Interviewer: The target is a GNAT family N-acetyltransferase from Enterobacteriaceae: MSEFYSRAATVTDMPFIMGEFEDGARKGHFYEEILTSKVGKTFEQQLRLAIKTNEQGQYSGHFIYILLRRSDDKKVGLIWFCAALDPTGVPRLELRAVSVVKELRGKGYGSMLVSNMIA

The starting nanobody is: QVQLQESGGGLVQAGGSLRLSCTYSGQTDSIIAMGWFRQAPGKERETVATIRFYRGRTQYADAVKGRFTISRDNAKDTVYLEMNSLKPEDTAVYYCASLDVFGGPNSFDNWGQGTQVTVSS

Backbone model:
Amino acid sequence: MSEFYSRAATVTDMPFIMGEFEDGARKGHFYEEILTSKVGKTFEQQLRLAIKTNEQGQYSGHFIYILLRRSDDKKVGLIWFCAALDPTGVPRLELRAVSVVKELRGKGYGSMLVSNMIA
Amino acid sequence: QVQLQESGGGLVQAGGSLRLSCTYSGQTDSIIAMGWFRQAPGKERETVATIRFYRGRTQYADAVKGRFTISRDNAKDTVYLEMNSLKPEDTAVYYCASLDVFGGPNSFDNWGQGTQVTVSS
């Protein structure tokens, strides 16, 4: 049985999600601009709307998944990708971000999460 | 939506200088970077210079390093391209563009109409 599982994000995950993006931004792994009040608020609002849209069974074009530890359901990672068209008009999923919590970094879980979501 | 307006283009002698301006307006709260791009007739559009809004980090194409400077005046919602030591090879339509935090990865999402720069020999 796998030690971890994943599910689609819900709006209740927003504190974890924003914590991971802000930590990544401080470490140079995500857009540092979200650390400013103006860009940060707009980013959070847009991401919340995308997640809420998906919860309602509608298509937002943005997909956020949470990685959880099975033993205690603790959130330990996330992946964000979006739908786009390449220059020839073929649909593609584009990776926007991947993050795992500090105690799991360097163990391949980020790569595993990307592999599981991208066919 | 973000609106971008370029100005400052024109005809200049080789060795001369020009300063391009790009004012941005509209839904600007999510802009994380802006850039100048150029396209000469029969050629692909190429990056000239970019500036990140956080800490003001800049990047330049090799062909313009040391000659061109990108800067931002946040109070005026304007990005500039100061072009010195201009060469005929710099002749192109120059475009301003912005990158949105929620837009596609590494893809400038909004573009101005462009301004012509012509450098005569």
């Amino acid at each position: 049985m796998s030690e971890f599982y994943s599910r689609a994000a819900t709006v209740t995950d927003m504190p974890f999600i924003m914590g991971e993006f802000e930590d990544g931004a401080r470490k140079g792994h995500f857009y540092e601009e979200i650390l400013t009040s103006k860009v940060g608020k707009t980013f959070e609002q847009q991401l919340r709307l995308a997640i809420k849209t998906n919860e309602q069974g509608q298509y937002s074009g943005h997909f956020i998944y949470i990685l959880l530890r099975r033993s205690d359901d603790k959130k330990v990672g996330l992946i964000w990708f979006c739908a786009a068209l390449d220059p020839t008009g073929v649909p593609r999923l584009e990776l926007r971000a991947v993050s795992v919590v500090k105690e799991l970094r360097g163990k391949g879980y980020g790569s595993m999460l990307v592999s599981n979501m991208i066919a | 939506q973000v609106q971008l307006q370029e100005s400052g283009g024109g005809l200049v002698q080789a060795g001369g200088s020009l300063r391009l301006s790009c004012t941005y307006s509209g839904q600007t709260d999510s802009i994380i970077a802006m850039g100048w791009f150029r396209q000469a007739p029969g050629k692909e559009r190429e990056t000239v210079a970019t500036i990140r809004f956080y800490r003001g980090r800049t990047q330049y194409a090799d062909a313009v390093k040391g000659r061109f400077t990108i800067s931002r005046d946040n109070a005026k919602d304007t990005v500039y391209l100061e072009m010195n030591s201009l060469k005929p090879e710099d002749t192109a339509v120059y475009y301003c563009a912005s990158l949105d935090v929620f837009g596609g990865p590494n893809s400038f999402d909004n573009w101005g109409q462009g301004t012509q720069v012509t450098v005569s020999s």

Designer: Every structure here, and every gain, loss or neutral effect, is a computational estimate rather than a measurement.

Interviewer: Numbering each chain sequentially, the first step replaces V with W in the binder's CDR3. What does V to W at position 101 do?

Designer: It is computed to be unfavorable. The valine rests against V39 and F43 on a target helix, while the tryptophan version cannot be placed reliably. The large ring may not fit there. The starting design remains the current lead.

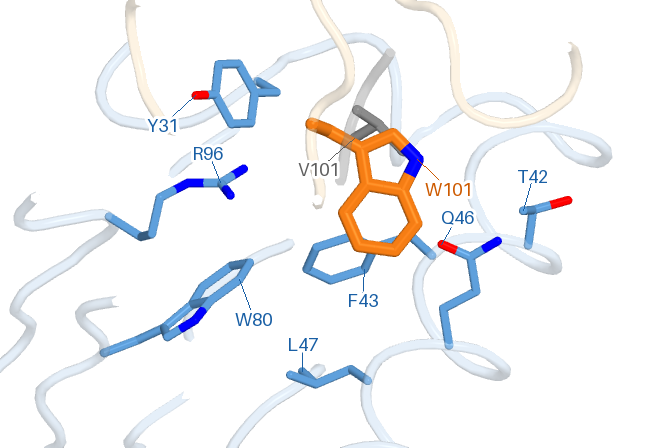
V to W at position 101, with the old side chain gray, the new one orange and target residues, including Y31, F43 and W80, blue. In every panel, a dashed line is a polar contact in that particular model; the text goes by what most predictions agree on, which may be fewer bonds.

Interviewer: What about S to E at position 30 with I to N at position 32, in CDR1?

Designer: The pair is expected to hurt. Binder S30 sits against target T42, and I32 against target Y31 and E33. With both replaced, no dependable binding arrangement emerges, and neither can be blamed individually.

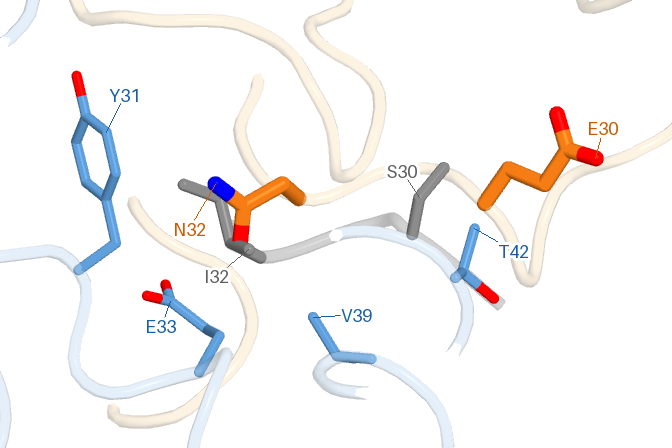
S to E at position 30 and I to N at position 32, near target Y31, E33 and T42.

Interviewer: And I to V at position 32 with G to D at position 103, in CDR3?

Designer: That comes out neutral and is not kept. Valine preserves the contacts with target Y31 and E33. The backbone hydrogen bond from position 103 switches from target R96 to Y31, and binder P105 leaves target E94 and R96.

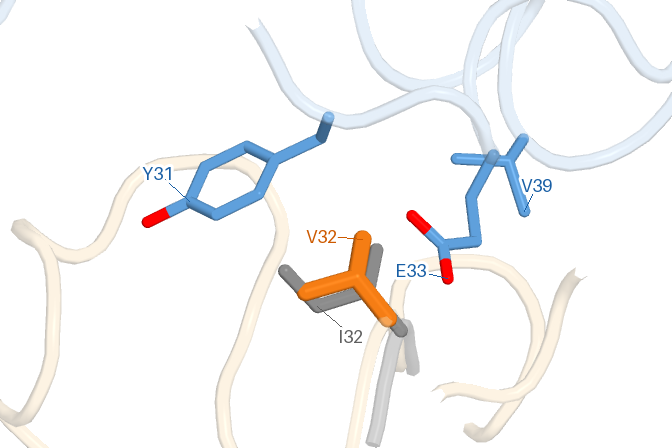
I to V at position 32, with target Y31, E33 and V39.

Interviewer: In CDR2, how does R to I at position 57 fare?

Designer: It is expected to make little difference, so arginine stays. R57 forms a salt bridge with target E32, whereas isoleucine finds no lasting partner. That bridge seems dispensable, perhaps because binder R55 also pairs with the same glutamate.

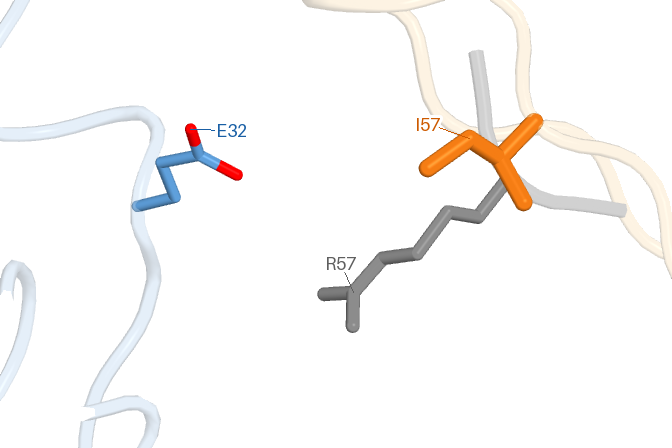
R to I at position 57, with target E32.

Interviewer: What happens with G to Y at position 103?

Designer: The computed effect is neutral, and glycine stays. Its backbone hydrogen bond to target R96 gives way to glancing contacts with target Q46 and R96. The ring appears to be tolerated without finding much to hold.

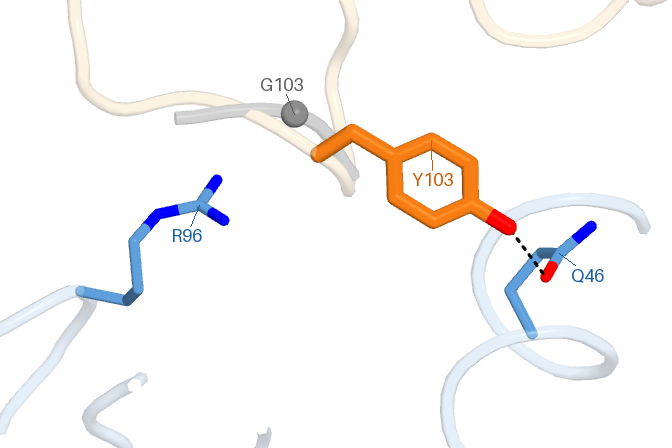
G to Y at position 103, with target Q46 and R96.

Interviewer: Take two CDR3 replacements together, V to P at position 101 and N to W at position 106.

Designer: They are computed to be neutral, and neither is kept. Proline retains target V39 and F43, adding Y31, I34 and a backbone hydrogen bond to R96. Binder N106 only grazes target Y31, while tryptophan lies against target D86, P87 and R92. Binder I32 also gains target V39. More contacts do not necessarily make a better design.

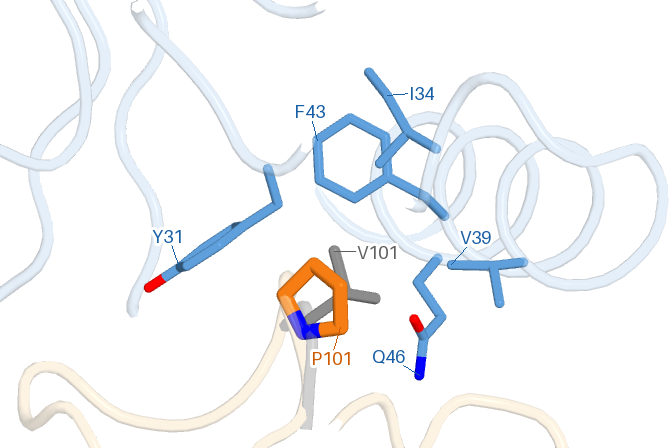
V to P at position 101, with target Y31, I34, V39 and F43.

Interviewer: What about F to N at position 53, in CDR2?

Designer: No real change is expected, so phenylalanine stays. It only brushes target E33, and asparagine is similarly marginal beside target E33 and V39. Little seems to rest on either side chain.

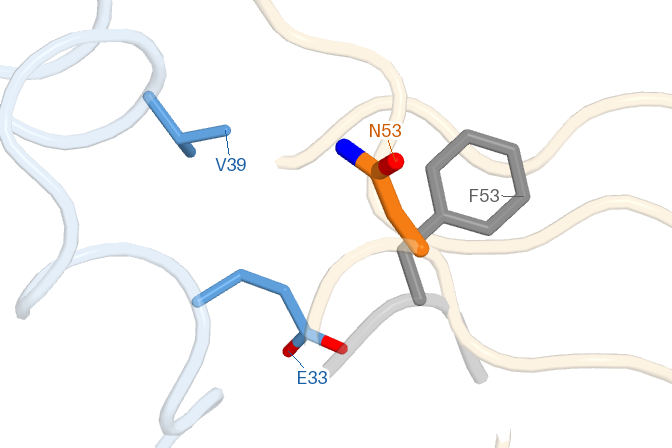
F to N at position 53, with target E33 and V39.

Interviewer: And I to L at position 31, in CDR1?

Designer: This too is computed to be neutral, leaving the starting design in place. Isoleucine skims target V39 and leucine makes no consistent contact, so there is probably little to lose.

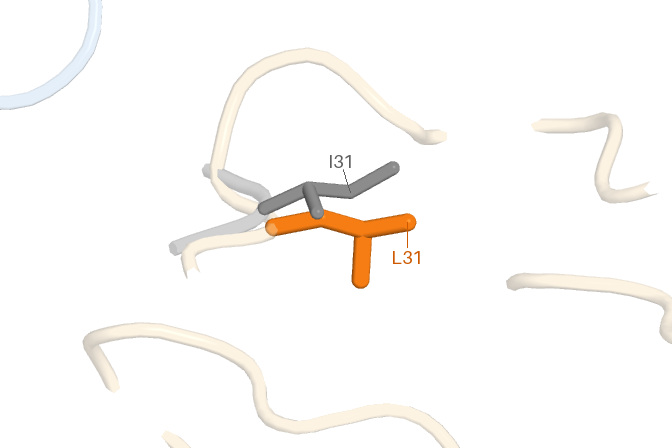
I to L at position 31, with no target residue close enough to be drawn.

Interviewer: How does G to P at position 104, in CDR3, turn out?

Designer: It is expected to help, and joins the current lead. Glycine lightly touches target E94 and R96, and proline is just as light on Y31 and R96. Binder N106 gains a backbone hydrogen bond to target Y31, while P105 loses target E94. Since proline restricts the backbone, the benefit may come from shaping the loop.

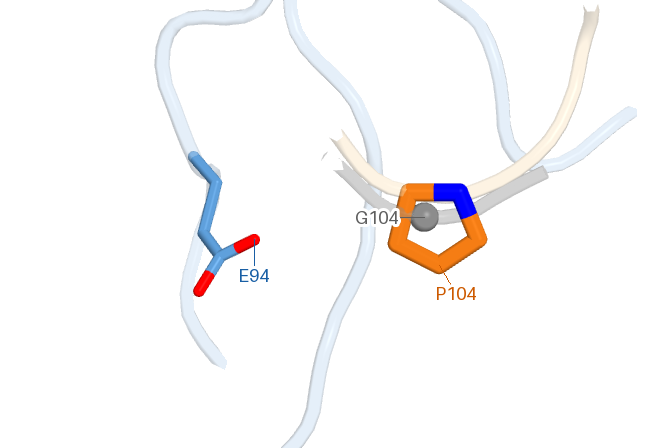
G to P at position 104, with target E94.

Interviewer: From that design, what does F to A at position 102 do?

Designer: The replacement is computed to be unfavorable. This CDR3 phenylalanine nestles among the target's helix residues F43, Q46 and L47 and strand residues H62 and W80. With alanine, the binder's placement becomes uncertain, plausibly because a methyl group leaves that largely hydrophobic pocket empty.

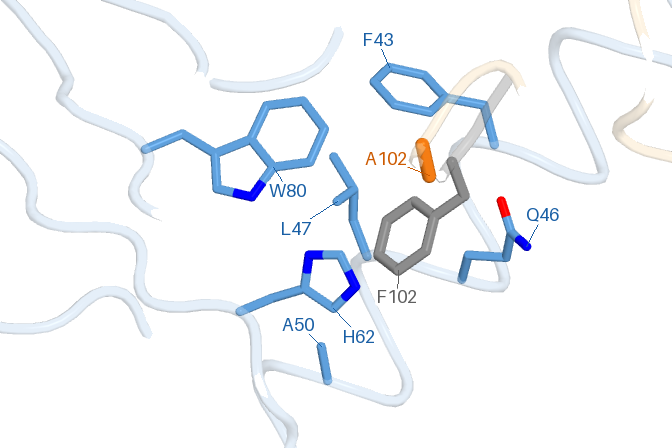
F to A at position 102, with target F43, L47, H62 and W80.

Interviewer: And F to R at position 102?

Designer: That is expected to hurt greatly, and no trustworthy complex is modelled. Arginine is long, but taking over phenylalanine's contacts would presumably mean burying a charge beside target F43, L47 and W80.

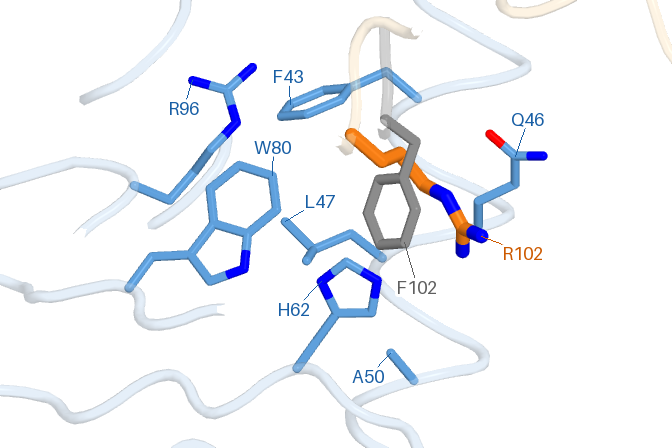
F to R at position 102, with target F43, L47, W80 and R96.

Interviewer: Back in CDR1, what about D to F at position 29?

Designer: It is computed to be unfavorable. Both residues lie against target K38, so the contacts alone do not explain it. An acidic group may suit that lysine better, though the starting design's salt bridge there is not evident in the current lead.

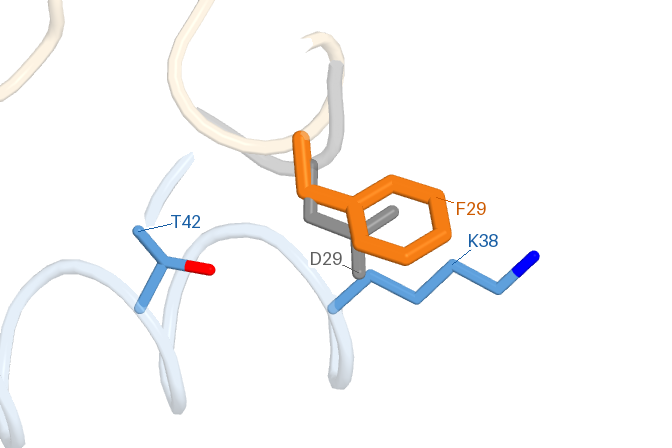
D to F at position 29, with target K38 and T42.

Interviewer: What comes of F to M at position 102?

Designer: It is computed to be favorable, so the current lead now carries M102 and P104. Methionine meets the same target residues: F43, Q46, L47, H62 and W80. Elsewhere, binder V101 trades target V39 for F30, and R55 loses its salt bridge to target E32. A flexible hydrophobic chain may fit more comfortably than the ring, while supplying the bulk alanine lacks without arginine's charge.

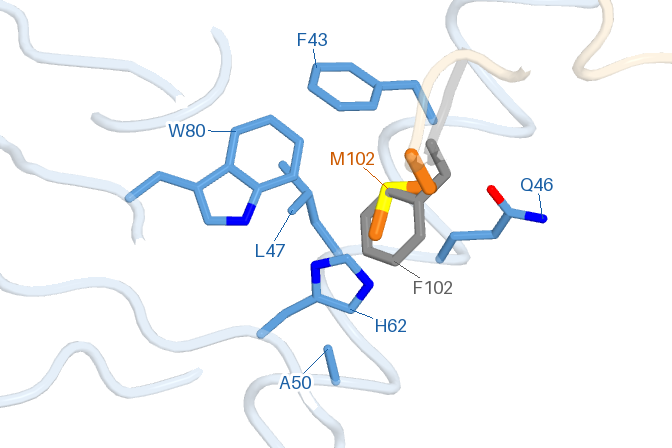
F to M at position 102, with target F43, Q46, L47, H62 and W80.

Interviewer: How about I to K at position 32 with V to W at position 101?

Designer: This step is expected to hurt badly. In the current lead, I32 contacts target Y31 and E33, while V101 contacts target F30 and F43 and hydrogen-bonds to R96 through its backbone. The variant has no reliable placement. Tryptophan is unfavorable alone in the first step, but lysine's share cannot be separated.

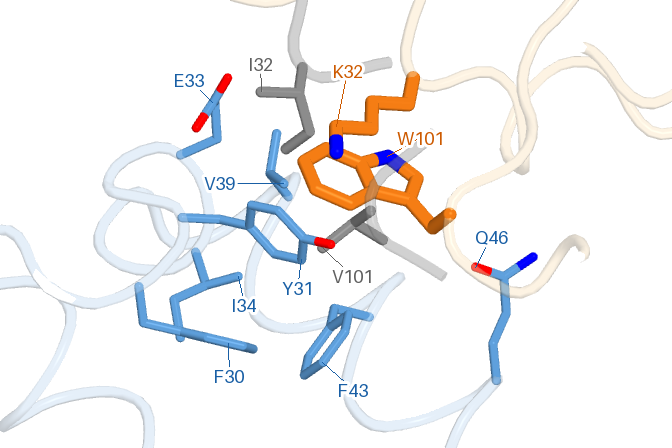
I to K at position 32 and V to W at position 101, with target F30, Y31, E33 and F43.

Interviewer: And Y to L at position 54, in CDR2, with P to Y at position 105, in CDR3?

Designer: Together they are expected to help, and both enter the current lead. Leucine keeps target E32 and E33 but gives up T36 and a backbone hydrogen bond to E33. Position 105 moves from target R96 to the loop residues F30 and Y31, whose rings plausibly suit a tyrosine. Binder R55 regains its bridge to target E32, and V101 adds target Y31 and V39 while losing its bond to R96. This step alone cannot divide the credit.

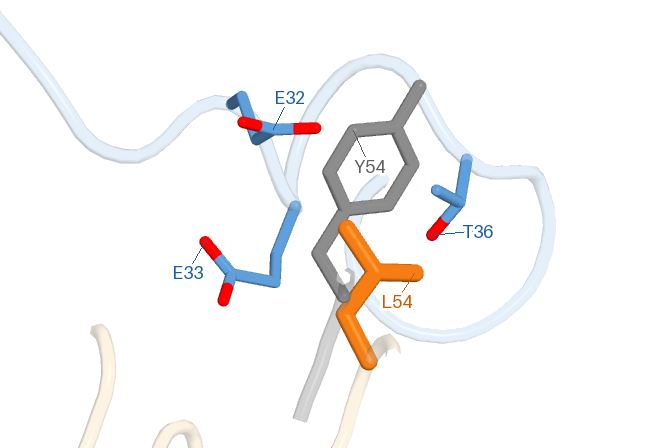
Y to L at position 54, with target E32, E33 and T36.

Interviewer: What does V to P at position 101 do by itself here?

Designer: It is computed to be unfavorable. Proline keeps target Y31 and F43 and gains I34, but loses F30 and V39, while binder S30 picks up target T42. Valine may fit this version of the loop better. The earlier neutral result with proline involves a different background and an accompanying replacement.

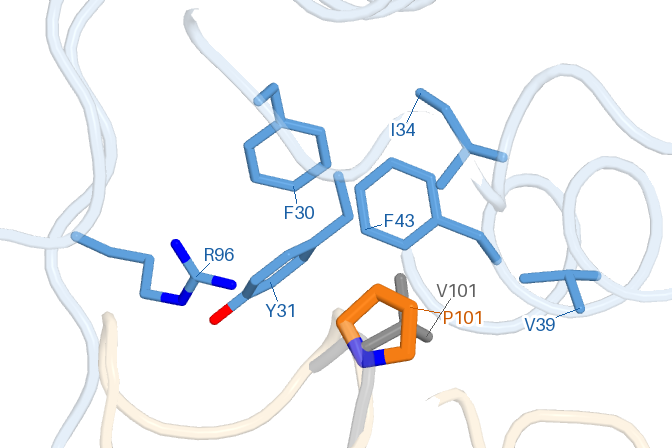
V to P at position 101, with target F30, Y31, I34, V39 and F43.

Interviewer: Suppose V to P at position 101 comes with Y to P at position 105.

Designer: The combination is expected to hurt. Position 101 exchanges target Y31 and V39 for I34 and a backbone hydrogen bond to R96. Position 105 leaves the target's aromatic pair for R96. Binder S30 gains target T42, but M102 loses the backbone hydrogen bond it makes to target R96 in the current lead.

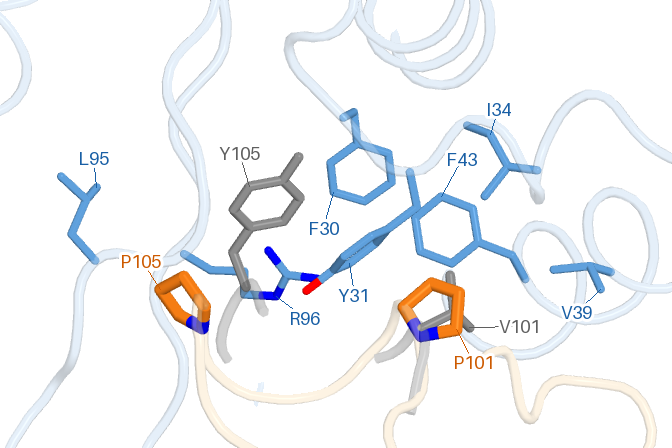
V to P at position 101 and Y to P at position 105, with target F30, Y31, F43 and R96.

Interviewer: What about T to I at position 28, in CDR1, with V to P at position 101?

Designer: Again the computed effect is unfavorable. Neither residue at position 28 holds a contact. P101 loses target V39 but adds I34 and a backbone bond to R96, while M102 loses its own. Binder Y105 shifts from target F30 and Y31 to E94. New contacts from binder I32 to target V39 and from N106 to target R96 apparently do not compensate.

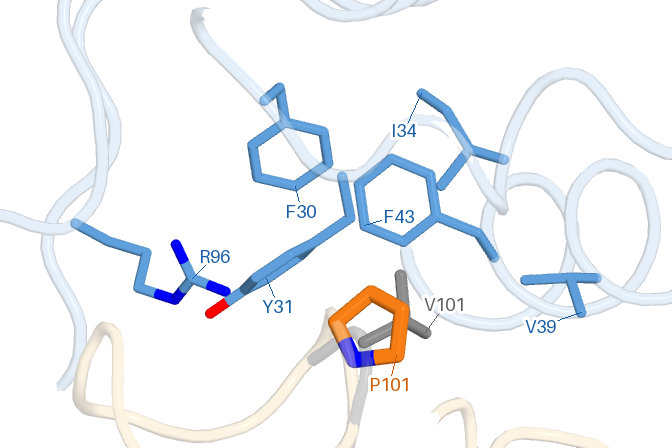
V to P at position 101, with target F30, Y31, I34, F43 and R96.

Interviewer: And Y to P at position 105 alone?

Designer: It is expected to hurt. Proline contacts target R96 instead of F30 and Y31, binder V101 loses target Y31, and M102 loses its backbone bond to target R96. With L54 unchanged, this isolates a benefit from tyrosine. Whether leucine itself helps remains unresolved.

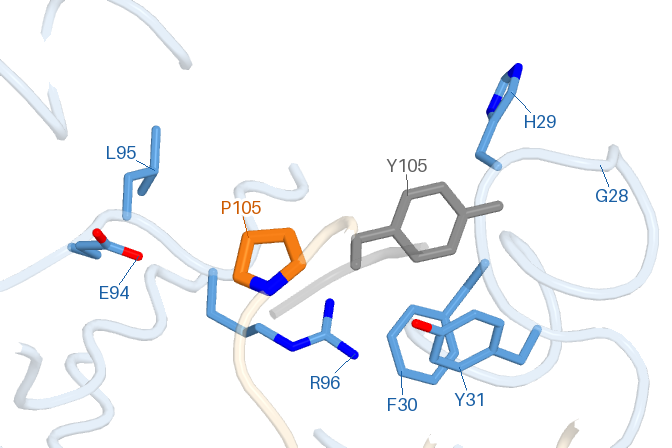
Y to P at position 105, with target F30, Y31, E94 and R96.

Interviewer: Which design comes out best overall?

Designer: The one carrying L54, M102, P104 and Y105, computed to be far more favorable than the start, with a confidently modelled interface: QVQLQESGGGLVQAGGSLRLSCTYSGQTDSIIAMGWFRQAPGKERETVATIRFLRGRTQYADAVKGRFTISRDNAKDTVYLEMNSLKPEDTAVYYCASLDVMGPYNSFDNWGQGTQVTVSS

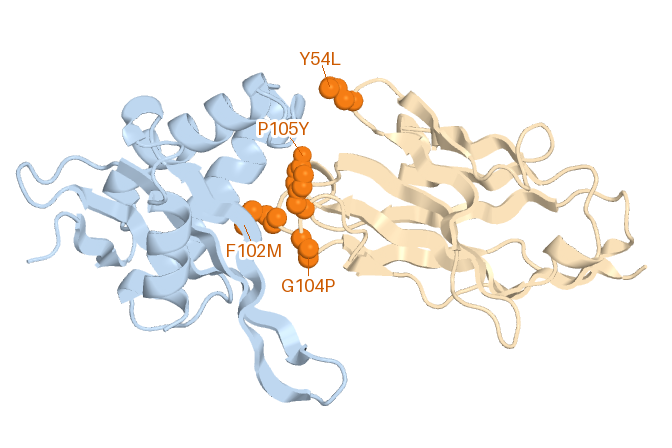
The whole final complex, with the target pale blue, the binder pale orange and side chains that differ from the start as orange spheres.

Interviewer: So what does this target want from a binder?

Designer: The predictions favor an interface centered on CDR3. Position 102 suits a sizable hydrophobic side chain, with methionine the best of those tried, in the pocket around target F43, L47 and W80. Compact valine at 101 and aromatic tyrosine at 105 share target F30 and Y31. Proline at 104 probably shapes the loop, whose backbone hydrogen-bonds to target R96 and Y31.

Around that core, the favored design pairs opposite charges: binder D29 with target K38, and binder R52 and R55 with target E33 and E32. Binder I32 and L54 add nonpolar contact, while binder positions 31, 53 and 57 tolerate the replacements tried.

The predictions argue against alanine or arginine at 102, tryptophan at 101, phenylalanine at 29 and, in the final loop, proline at 101 or 105. Polar or charged residues at binder position 32 also warrant caution, although that evidence comes only from paired replacements.